Side-chain replacements in a nanobody designed against thioredoxin

The target is a bacterial thioredoxin, with this sequence: MAEQITDALFDAVVTKSTIPVLVDFWAPWCGPCRALGPTIDELAAEYEGRVRVVKMNVDENMATPAKFMVRSIPTIILFKNGEIVEQLSGAVPKETIAGILEAKALA

The starting nanobody, numbered sequentially like the target and not by an antibody scheme, is: QVQLQESGGGLVQPGGSLRLSCAASGSIITLGNVGWYRQAPGKQREPVAISTADGRTKYAEPVKGRFTISRDNAQNKVYLQMNSLKPEDTAVYYCWLIDHLYYEFSWGQGTQVTVSS

Predicted structure:
Amino acid sequence: MAEQITDALFDAVVTKSTIPVLVDFWAPWCGPCRALGPTIDELAAEYEGRVRVVKMNVDENMATPAKFMVRSIPTIILFKNGEIVEQLSGAVPKETIAGILEAKALA
Amino acid sequence: QVQLQESGGGLVQPGGSLRLSCAASGSIITLGNVGWYRQAPGKQREPVAISTADGRTKYAEPVKGRFTISRDNAQNKVYLQMNSLKPEDTAVYYCWLIDHLYYEFSWGQGTQVTVSS
Repeated sequence: MAEQITDALFDAVVTKSTIPVLVDFWAPWCGPCRALGPTIDELAAEYEGRVRVVKMNVDENMATPAKFMVRSIPTIILFKNGEIVEQLSGAVPKETIAGILEAKALA
Repeated sequence: QVQLQESGGGLVQPGGSLRLSCAASGSIITLGNVGWYRQAPGKQREPVAISTADGRTKYAEPVKGRFTISRDNAQNKVYLQMNSLKPEDTAVYYCWLIDHLYYEFSWGQGTQVTVSS
């Protein structure tokens, strides 16, 4: 299961991570976000140890979405060495996310 | 398609008060979560106060007890009452909402608040 993170934990978990981090910005009332959730959980398990896959609830965590100018949810942001290397909006297919992880996180 | 217009900013002395207003307009408006962010020169935009659709409020630590967010869903307005203002509150204040129909964030143009003697 993908870990839930908070504004307070963002720097330690994401910015200072020694491996790439994929962040799913979501909210409980957002249908497309809930539809994407199982895909994010599958990726968290499949990439364990190689890419850290986490979720952030934007209803409870307001600072980080504003910092990165998140315009809509769901939004998935891939961080590598503390920098954004890819950003996706909408409930995209697992294969699309996995392709980005292989091309931009692990290459 | 939601448009946000802030008003009520200005210059105020330390210890003073201001009330910010935000009018939301558009074809279909259902106020979900609404709030206020601020951005001081050279700093990142940061949350100040959030009012959720389910009736919760949340405040940044520096403003707790001094600022109060409120909303008027019938008139599609959001307010921020700012009391006991300090120079560190100087920033552009942005009204914000999330559209529960389209899952999109909207920000207004911002209103300048300057706290200085």

Every structure and every effect on binding described here comes from computation, not from experiment.

The first design makes two replacements in the nanobody's CDR3 loop, Tyr103Trp and Phe105Trp. Tyr103 lies against the target's Trp29, Cys30, Pro32 and Ile73, and Phe105 against its Val58, Val70, Arg71, Ser72 and Ile73. Their backbones also hydrogen-bond to the target's backbone, at Ile73 and Arg71 respectively. The modelled interaction gets weaker, and the nanobody can no longer be placed reliably. Tryptophan may be too bulky for one or both sites.

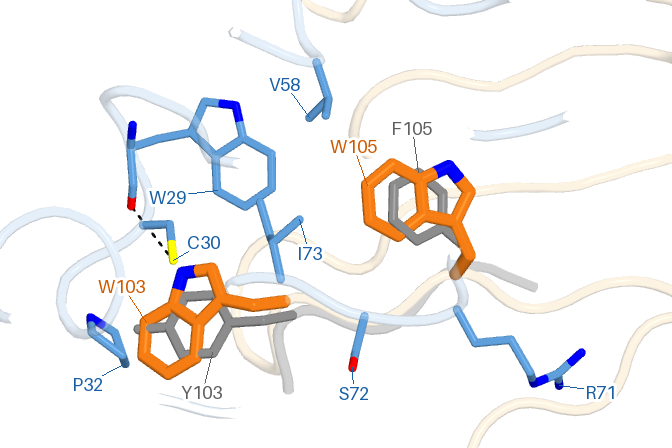
Tyr103Trp and Phe105Trp, with old side chains in gray, new ones in orange, and target residues including Trp29, Arg71 and Ile73 in blue. Dashes in these pictures mark polar contacts in a single prediction; the text counts only contacts that most of the models share.

The starting nanobody therefore remains the parent sequence, the best so far and the one we build on. Next is Tyr103Val, at the ring that touches the target's Trp29, Cys30, Pro32 and Ile73. This weakens the modelled interaction and leaves the binding geometry uncertain. Valine is hydrophobic but short, and probably cannot cover the same surface.

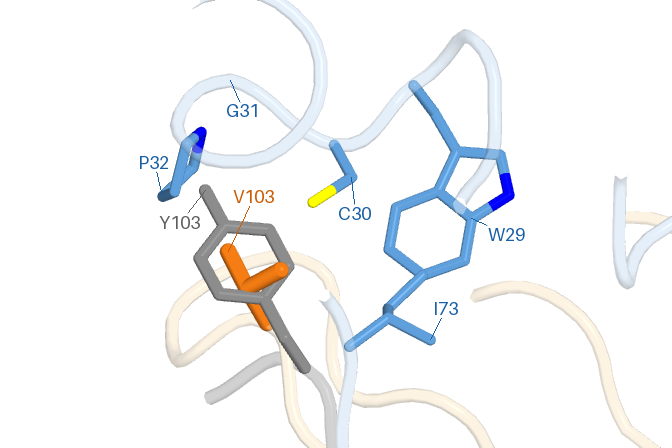
Tyr103Val beside the target's Trp29, Cys30, Pro32 and Ile73.

Now take Lys58Arg in CDR2 with Ile98Lys in CDR3. Lys58 hydrogen-bonds to the backbone of the target's Glu60, while Ile98 rests on its Trp29 and Ile73. The pair gives a weaker modelled interaction, with no dependable structure to inspect. A charge between two hydrophobic residues is a plausible cost, although the arginine could also contribute.

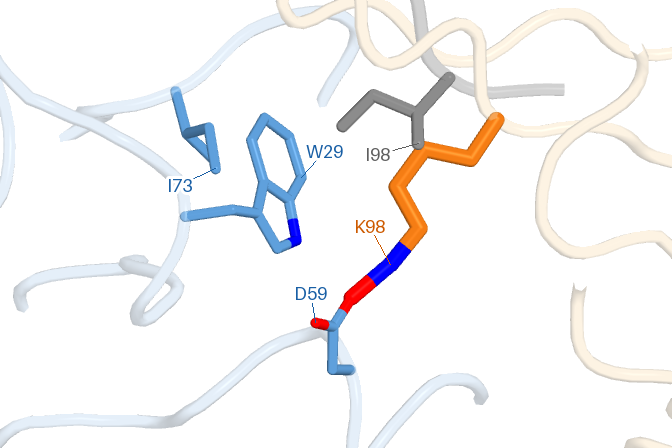
Ile98Lys with the target's Trp29, Asp59 and Ile73.

Ile98Pro and Tyr103Ser then change two CDR3 residues that both contact the target's Trp29 and Ile73. The modelled interaction is weaker than the parent's, and the arrangement of the two proteins is unresolved. Proline restricts the loop's backbone and serine gives up the aromatic ring, so either might be responsible.

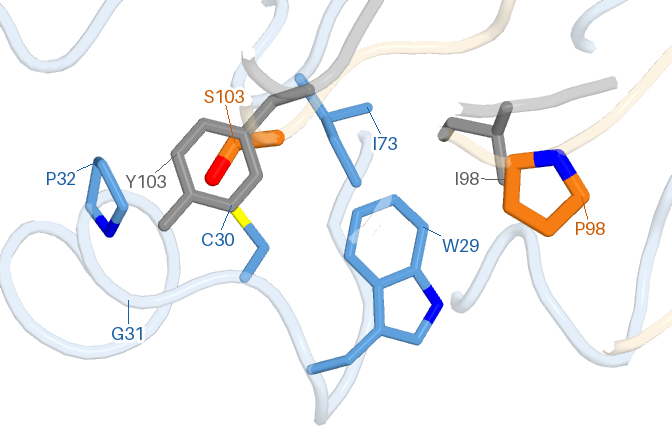
Ile98Pro and Tyr103Ser near the target's Trp29, Pro32 and Ile73.

Phe105Ser changes only the residue that spans the target's Val58 and its stretch from Val70 to Ile73. Here the modelled interaction weakens, and no trustworthy complex emerges. Serine has the same backbone groups to offer the target's Arg71, so the missing ring is the likely problem.

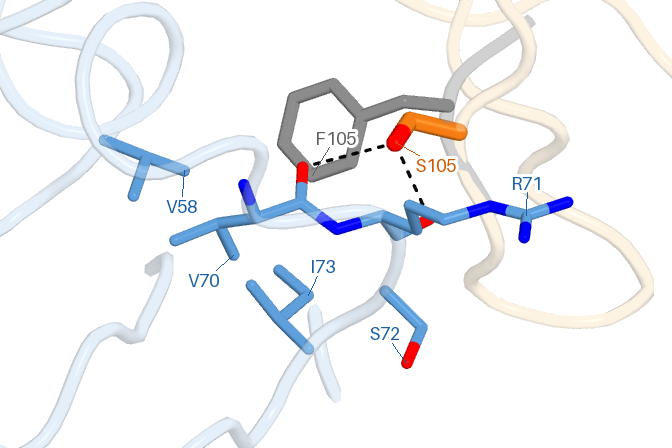
Phe105Ser facing the target's Val58 and Val70 to Ile73.

The following design combines Tyr103Phe with Phe105Pro, at the two residues whose backbones bond to the target's Ile73 and Arg71. The result is a weaker modelled interaction and a doubtful placement. Proline lacks both the aromatic ring and a backbone NH, which makes it the likelier cause, but we cannot judge the loss of the tyrosine hydroxyl separately.

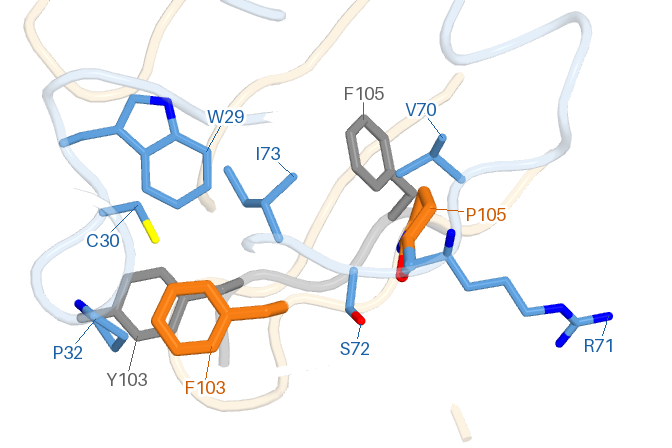
Tyr103Phe and Phe105Pro with the target's Trp29, Pro32, Arg71 and Ile73.

We move to CDR1 for Gly32Ser, where the glycine has no lasting contact with thioredoxin. The modelled interaction gets stronger, and this design becomes the parent sequence. The serine makes no lasting contact either, but the nanobody's Arg56, already paired with the target's Glu60, gains a salt bridge to Asp59. Serine is less flexible than glycine and may steady the loops, an indirect effect that the contacts do not establish.

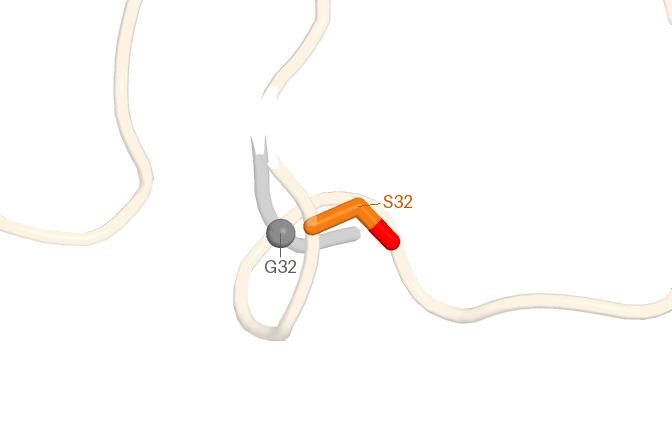
Gly32Ser, with no target residue near enough to be drawn.

To that parent we add His100Tyr and Tyr103Ile. Both original CDR3 residues touch the target's Trp29, and Tyr103 also reaches Cys30, Pro32 and Ile73. The modelled interaction becomes much weaker, and the complex is too uncertain to read contacts from. Isoleucine, like valine, may be a poor substitute for a flat ring, though the larger side chain at 100 could share the blame.

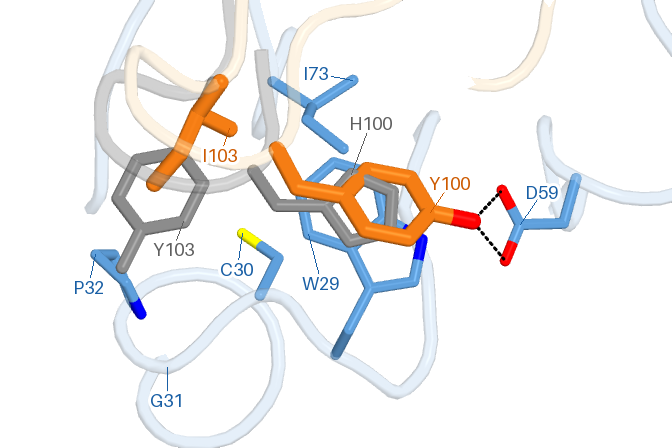
His100Tyr and Tyr103Ile around the target's Trp29, Pro32, Asp59 and Ile73.

Ile98Leu exchanges one isomer for another at the residue touching the target's Trp29 and Ile73. With it the modelled interaction grows much stronger, so the parent sequence now carries Ser32 and Leu98. The leucine keeps the contact with Trp29 and loses the one with Ile73, which does not explain the gain. Leucine branches farther from the backbone, and perhaps that shape fits the tryptophan or the loop with less strain.

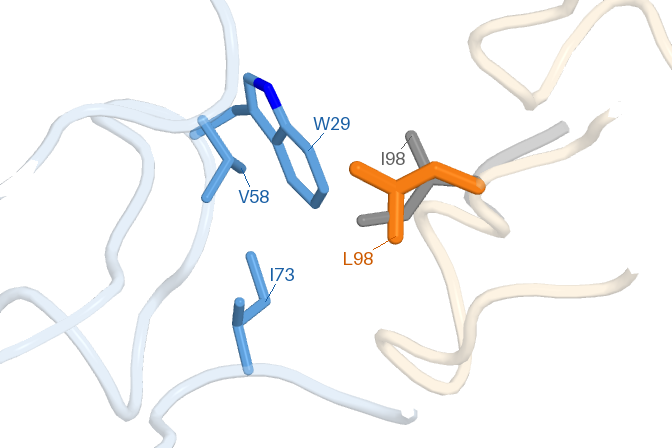
Ile98Leu next to the target's Trp29, Val58 and Ile73.

Phe105Asn puts an amide in place of the ring that covers the target's Val58 and Val70 to Ile73. The modelled interaction comes out weaker. Asparagine keeps the backbone bond and the contact with the target's Arg71, and adds a hydrogen bond to the backbone of Val70, but no longer touches Val58, Ser72 or Ile73. The new bond apparently does not repay the lost hydrophobic packing.

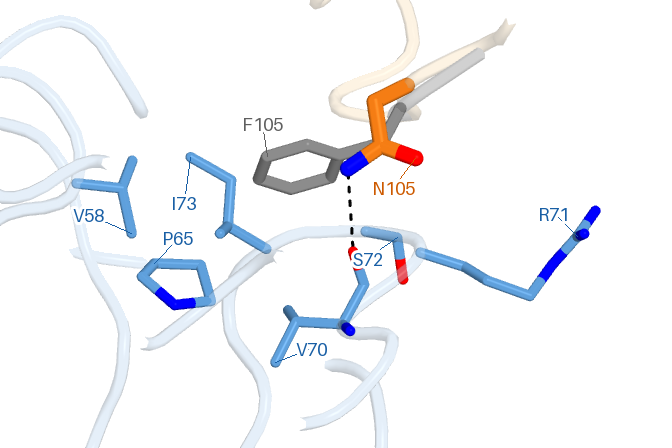
Phe105Asn among the target's Val58, Val70, Arg71 and Ile73.

Back in CDR1, Ile28Val shortens a side chain that has no regular contact with the target. The modelled interaction is essentially unchanged, and the parent keeps its isoleucine. Valine also stays clear of thioredoxin. The nanobody's Lys58 loses a contact with the target's Met62, seemingly at little cost.

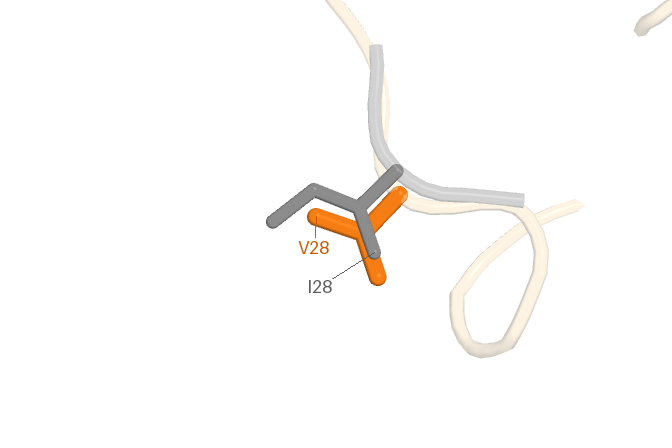
Ile28Val, with no target residue close enough to appear.

With Phe105Asp, a negative charge replaces the ring lying on the target's Val58 and Val70 to Ile73. The modelled interaction weakens sharply, and the nanobody has no well-defined position. One might expect the target's Arg71 to welcome an acid, but the cost of stripping water from a carboxylate beside valines and an isoleucine probably dominates.

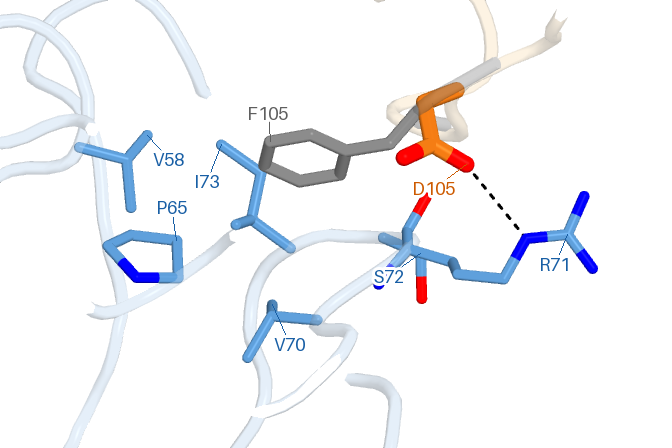
Phe105Asp with the target's Val58, Val70, Arg71 and Ile73.

Consider Ile50Trp in CDR2 together with Leu98Phe. Ile50 contacts the target's Met62, and Leu98 its Trp29. This design has a much weaker modelled interaction. Trp50 still meets Met62, Phe98 reaches Trp29, Val58 and Ile73, and the nanobody's Trp96 and Trp107 gain contacts with the target's Met62 and Arg71 respectively. However, its Lys58 leaves Met62, and its Phe105 leaves Ser72 and Ile73. The added bulk, from either replacement or both, may push Phe105 out of place.

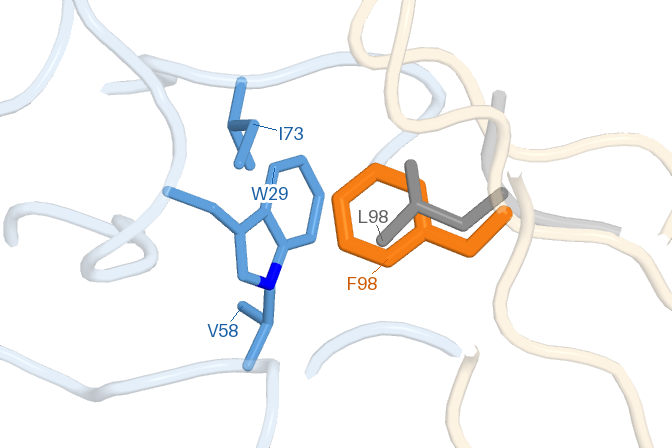
Leu98Phe beside the target's Trp29, Val58 and Ile73.

Tyr103Asp introduces an acid where the ring meets the target's Trp29, Cys30, Pro32 and Ile73. We get a far weaker modelled interaction. The backbone bond to Ile73 survives, as do contacts with Cys30 and Ile73, but those with Trp29 and Pro32 vanish. The nanobody's Phe105 also loses the target's Ser72 and Ile73, and its framework Tyr37 stops leaning on Met62. A small charged group seems unable to fill this nonpolar site, and the disturbance appears to spread.

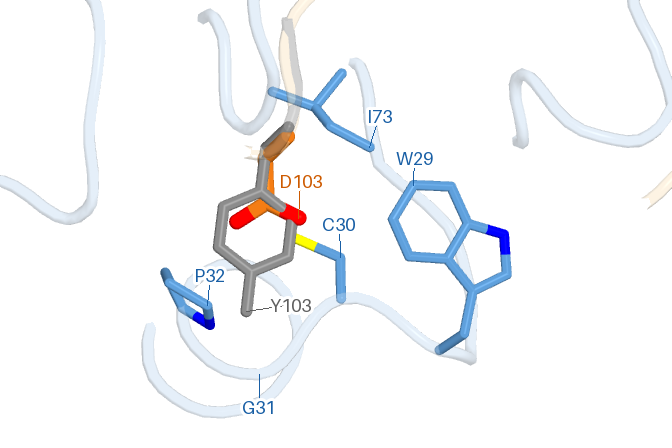
Tyr103Asp near the target's Trp29, Cys30, Pro32 and Ile73.

Phe105Gly removes the whole side chain that touches the target's Val58 and Val70 to Ile73. The modelled interaction gets much weaker. Only the backbone hydrogen bond to the target's Arg71 remains at this position. That suggests the bond alone is not enough, and glycine's flexibility may add a further cost.

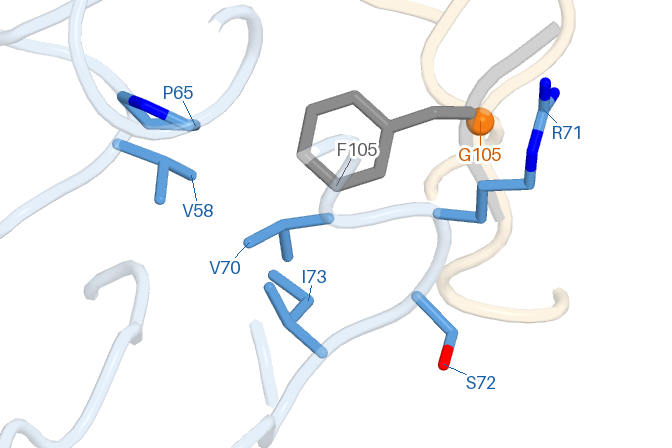
Phe105Gly opposite the target's Val58 and Val70 to Ile73.

Another design pairs Leu31Glu in CDR1 with Thr52Phe in CDR2, where neither original residue has a persistent contact with thioredoxin. The modelled interaction strengthens, and both replacements join the parent sequence. Glu31 stays off the target, while Phe52 now lies against its Asp59. The ring may extend the contact surface, and the glutamate may suit an exposed position, but we cannot divide the credit between them.

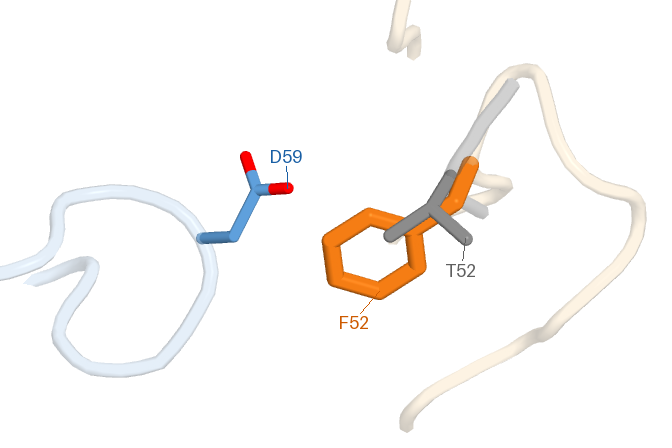
Thr52Phe alongside the target's Asp59.

His100Val alters the CDR3 residue whose ring sits against the target's Trp29. It leaves the modelled interaction much weaker. Valine still touches Trp29, but the rest of the interface shifts. Naming the nanobody's residue first, Arg45 gains Ala66, Phe105 gains Met62, and Lys58 forms a salt bridge with Glu60. Meanwhile Tyr37 loses its hydrogen bond and packing with Met62, and Gln44 loses Lys67. The histidine ring may help set the angle at which the whole nanobody sits.

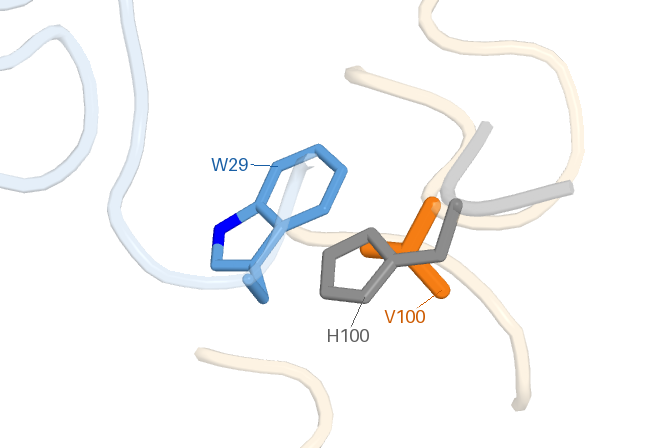
His100Val against the target's Trp29.

Leu98Asp places a carboxylate where leucine contacts the target's Trp29. The modelled interaction weakens greatly. Aspartate still touches Trp29, but lies close to the target's Asp59, which carries the same charge. The nanobody's His100 gains a hydrogen bond to Trp29, while its Tyr37 loses packing with the target's Met62 and its Phe105 loses Ser72. Repulsion and the loss of a hydrophobic side chain are the likely reasons.

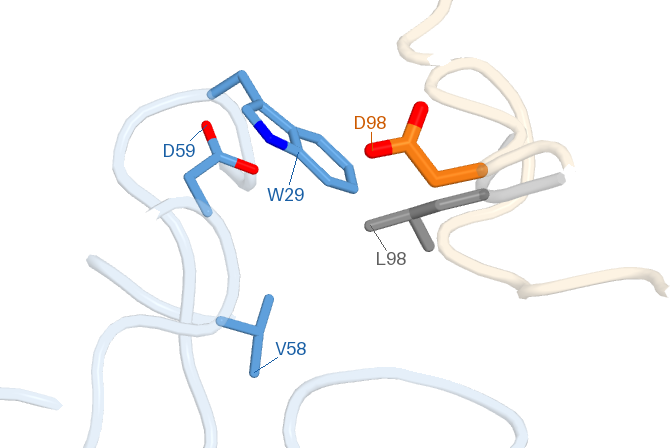
Leu98Asp with the target's Trp29, Val58 and Asp59.

The best design overall carries Leu31Glu, Gly32Ser, Thr52Phe and Ile98Leu. Its modelled interaction is much stronger than that of the starting nanobody, and its interface is predicted with confidence.

Its sequence is: QVQLQESGGGLVQPGGSLRLSCAASGSIITESNVGWYRQAPGKQREPVAISFADGRTKYAEPVKGRFTISRDNAQNKVYLQMNSLKPEDTAVYYCWLLDHLYYEFSWGQGTQVTVSS

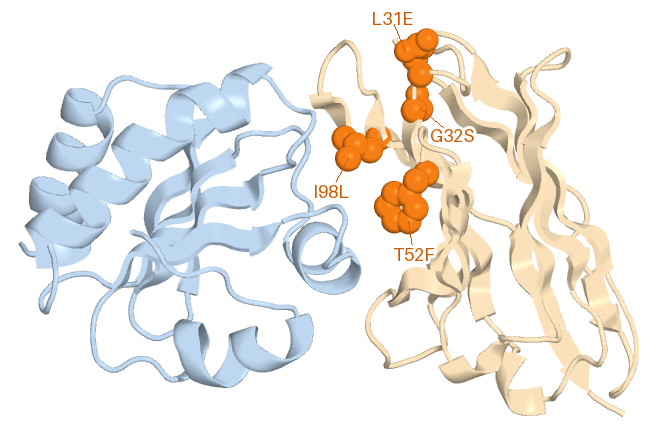
The final complex, with thioredoxin in pale blue, the nanobody in pale orange, and side chains that differ from the start as orange spheres.

So what does this thioredoxin want from a binder? The predictions favor a CDR3 that pairs with the target's backbone at Arg71 and Ile73 and covers the surrounding nonpolar surface with rings. That means tyrosine at nanobody position 103, over the target's Trp29, Cys30 and Pro32, and phenylalanine at 105, over its Val58 and Val70 to Ile73. Against Trp29, they favor leucine at 98 and histidine at 100.

Around that core, the preferred model has the nanobody's Asn33 and Arg56 bonding to the target's Asp59, and its Arg56 and Lys58 to Glu60. Its Tyr37, Pro47 and Ile50 gather around the target's Met62, though these supporting contacts are not tested one by one. The predictions also favor serine at nanobody position 32 and, as a pair, glutamate at 31 with phenylalanine at 52.

They argue against acids at 98, 103 and 105, smaller nonaromatic side chains at 100, 103 and 105, and the paired enlargements at 103 and 105 or at 50 and 98. Here an extra contact or hydrogen bond is not enough to strengthen predicted binding when the core rings lose their fit.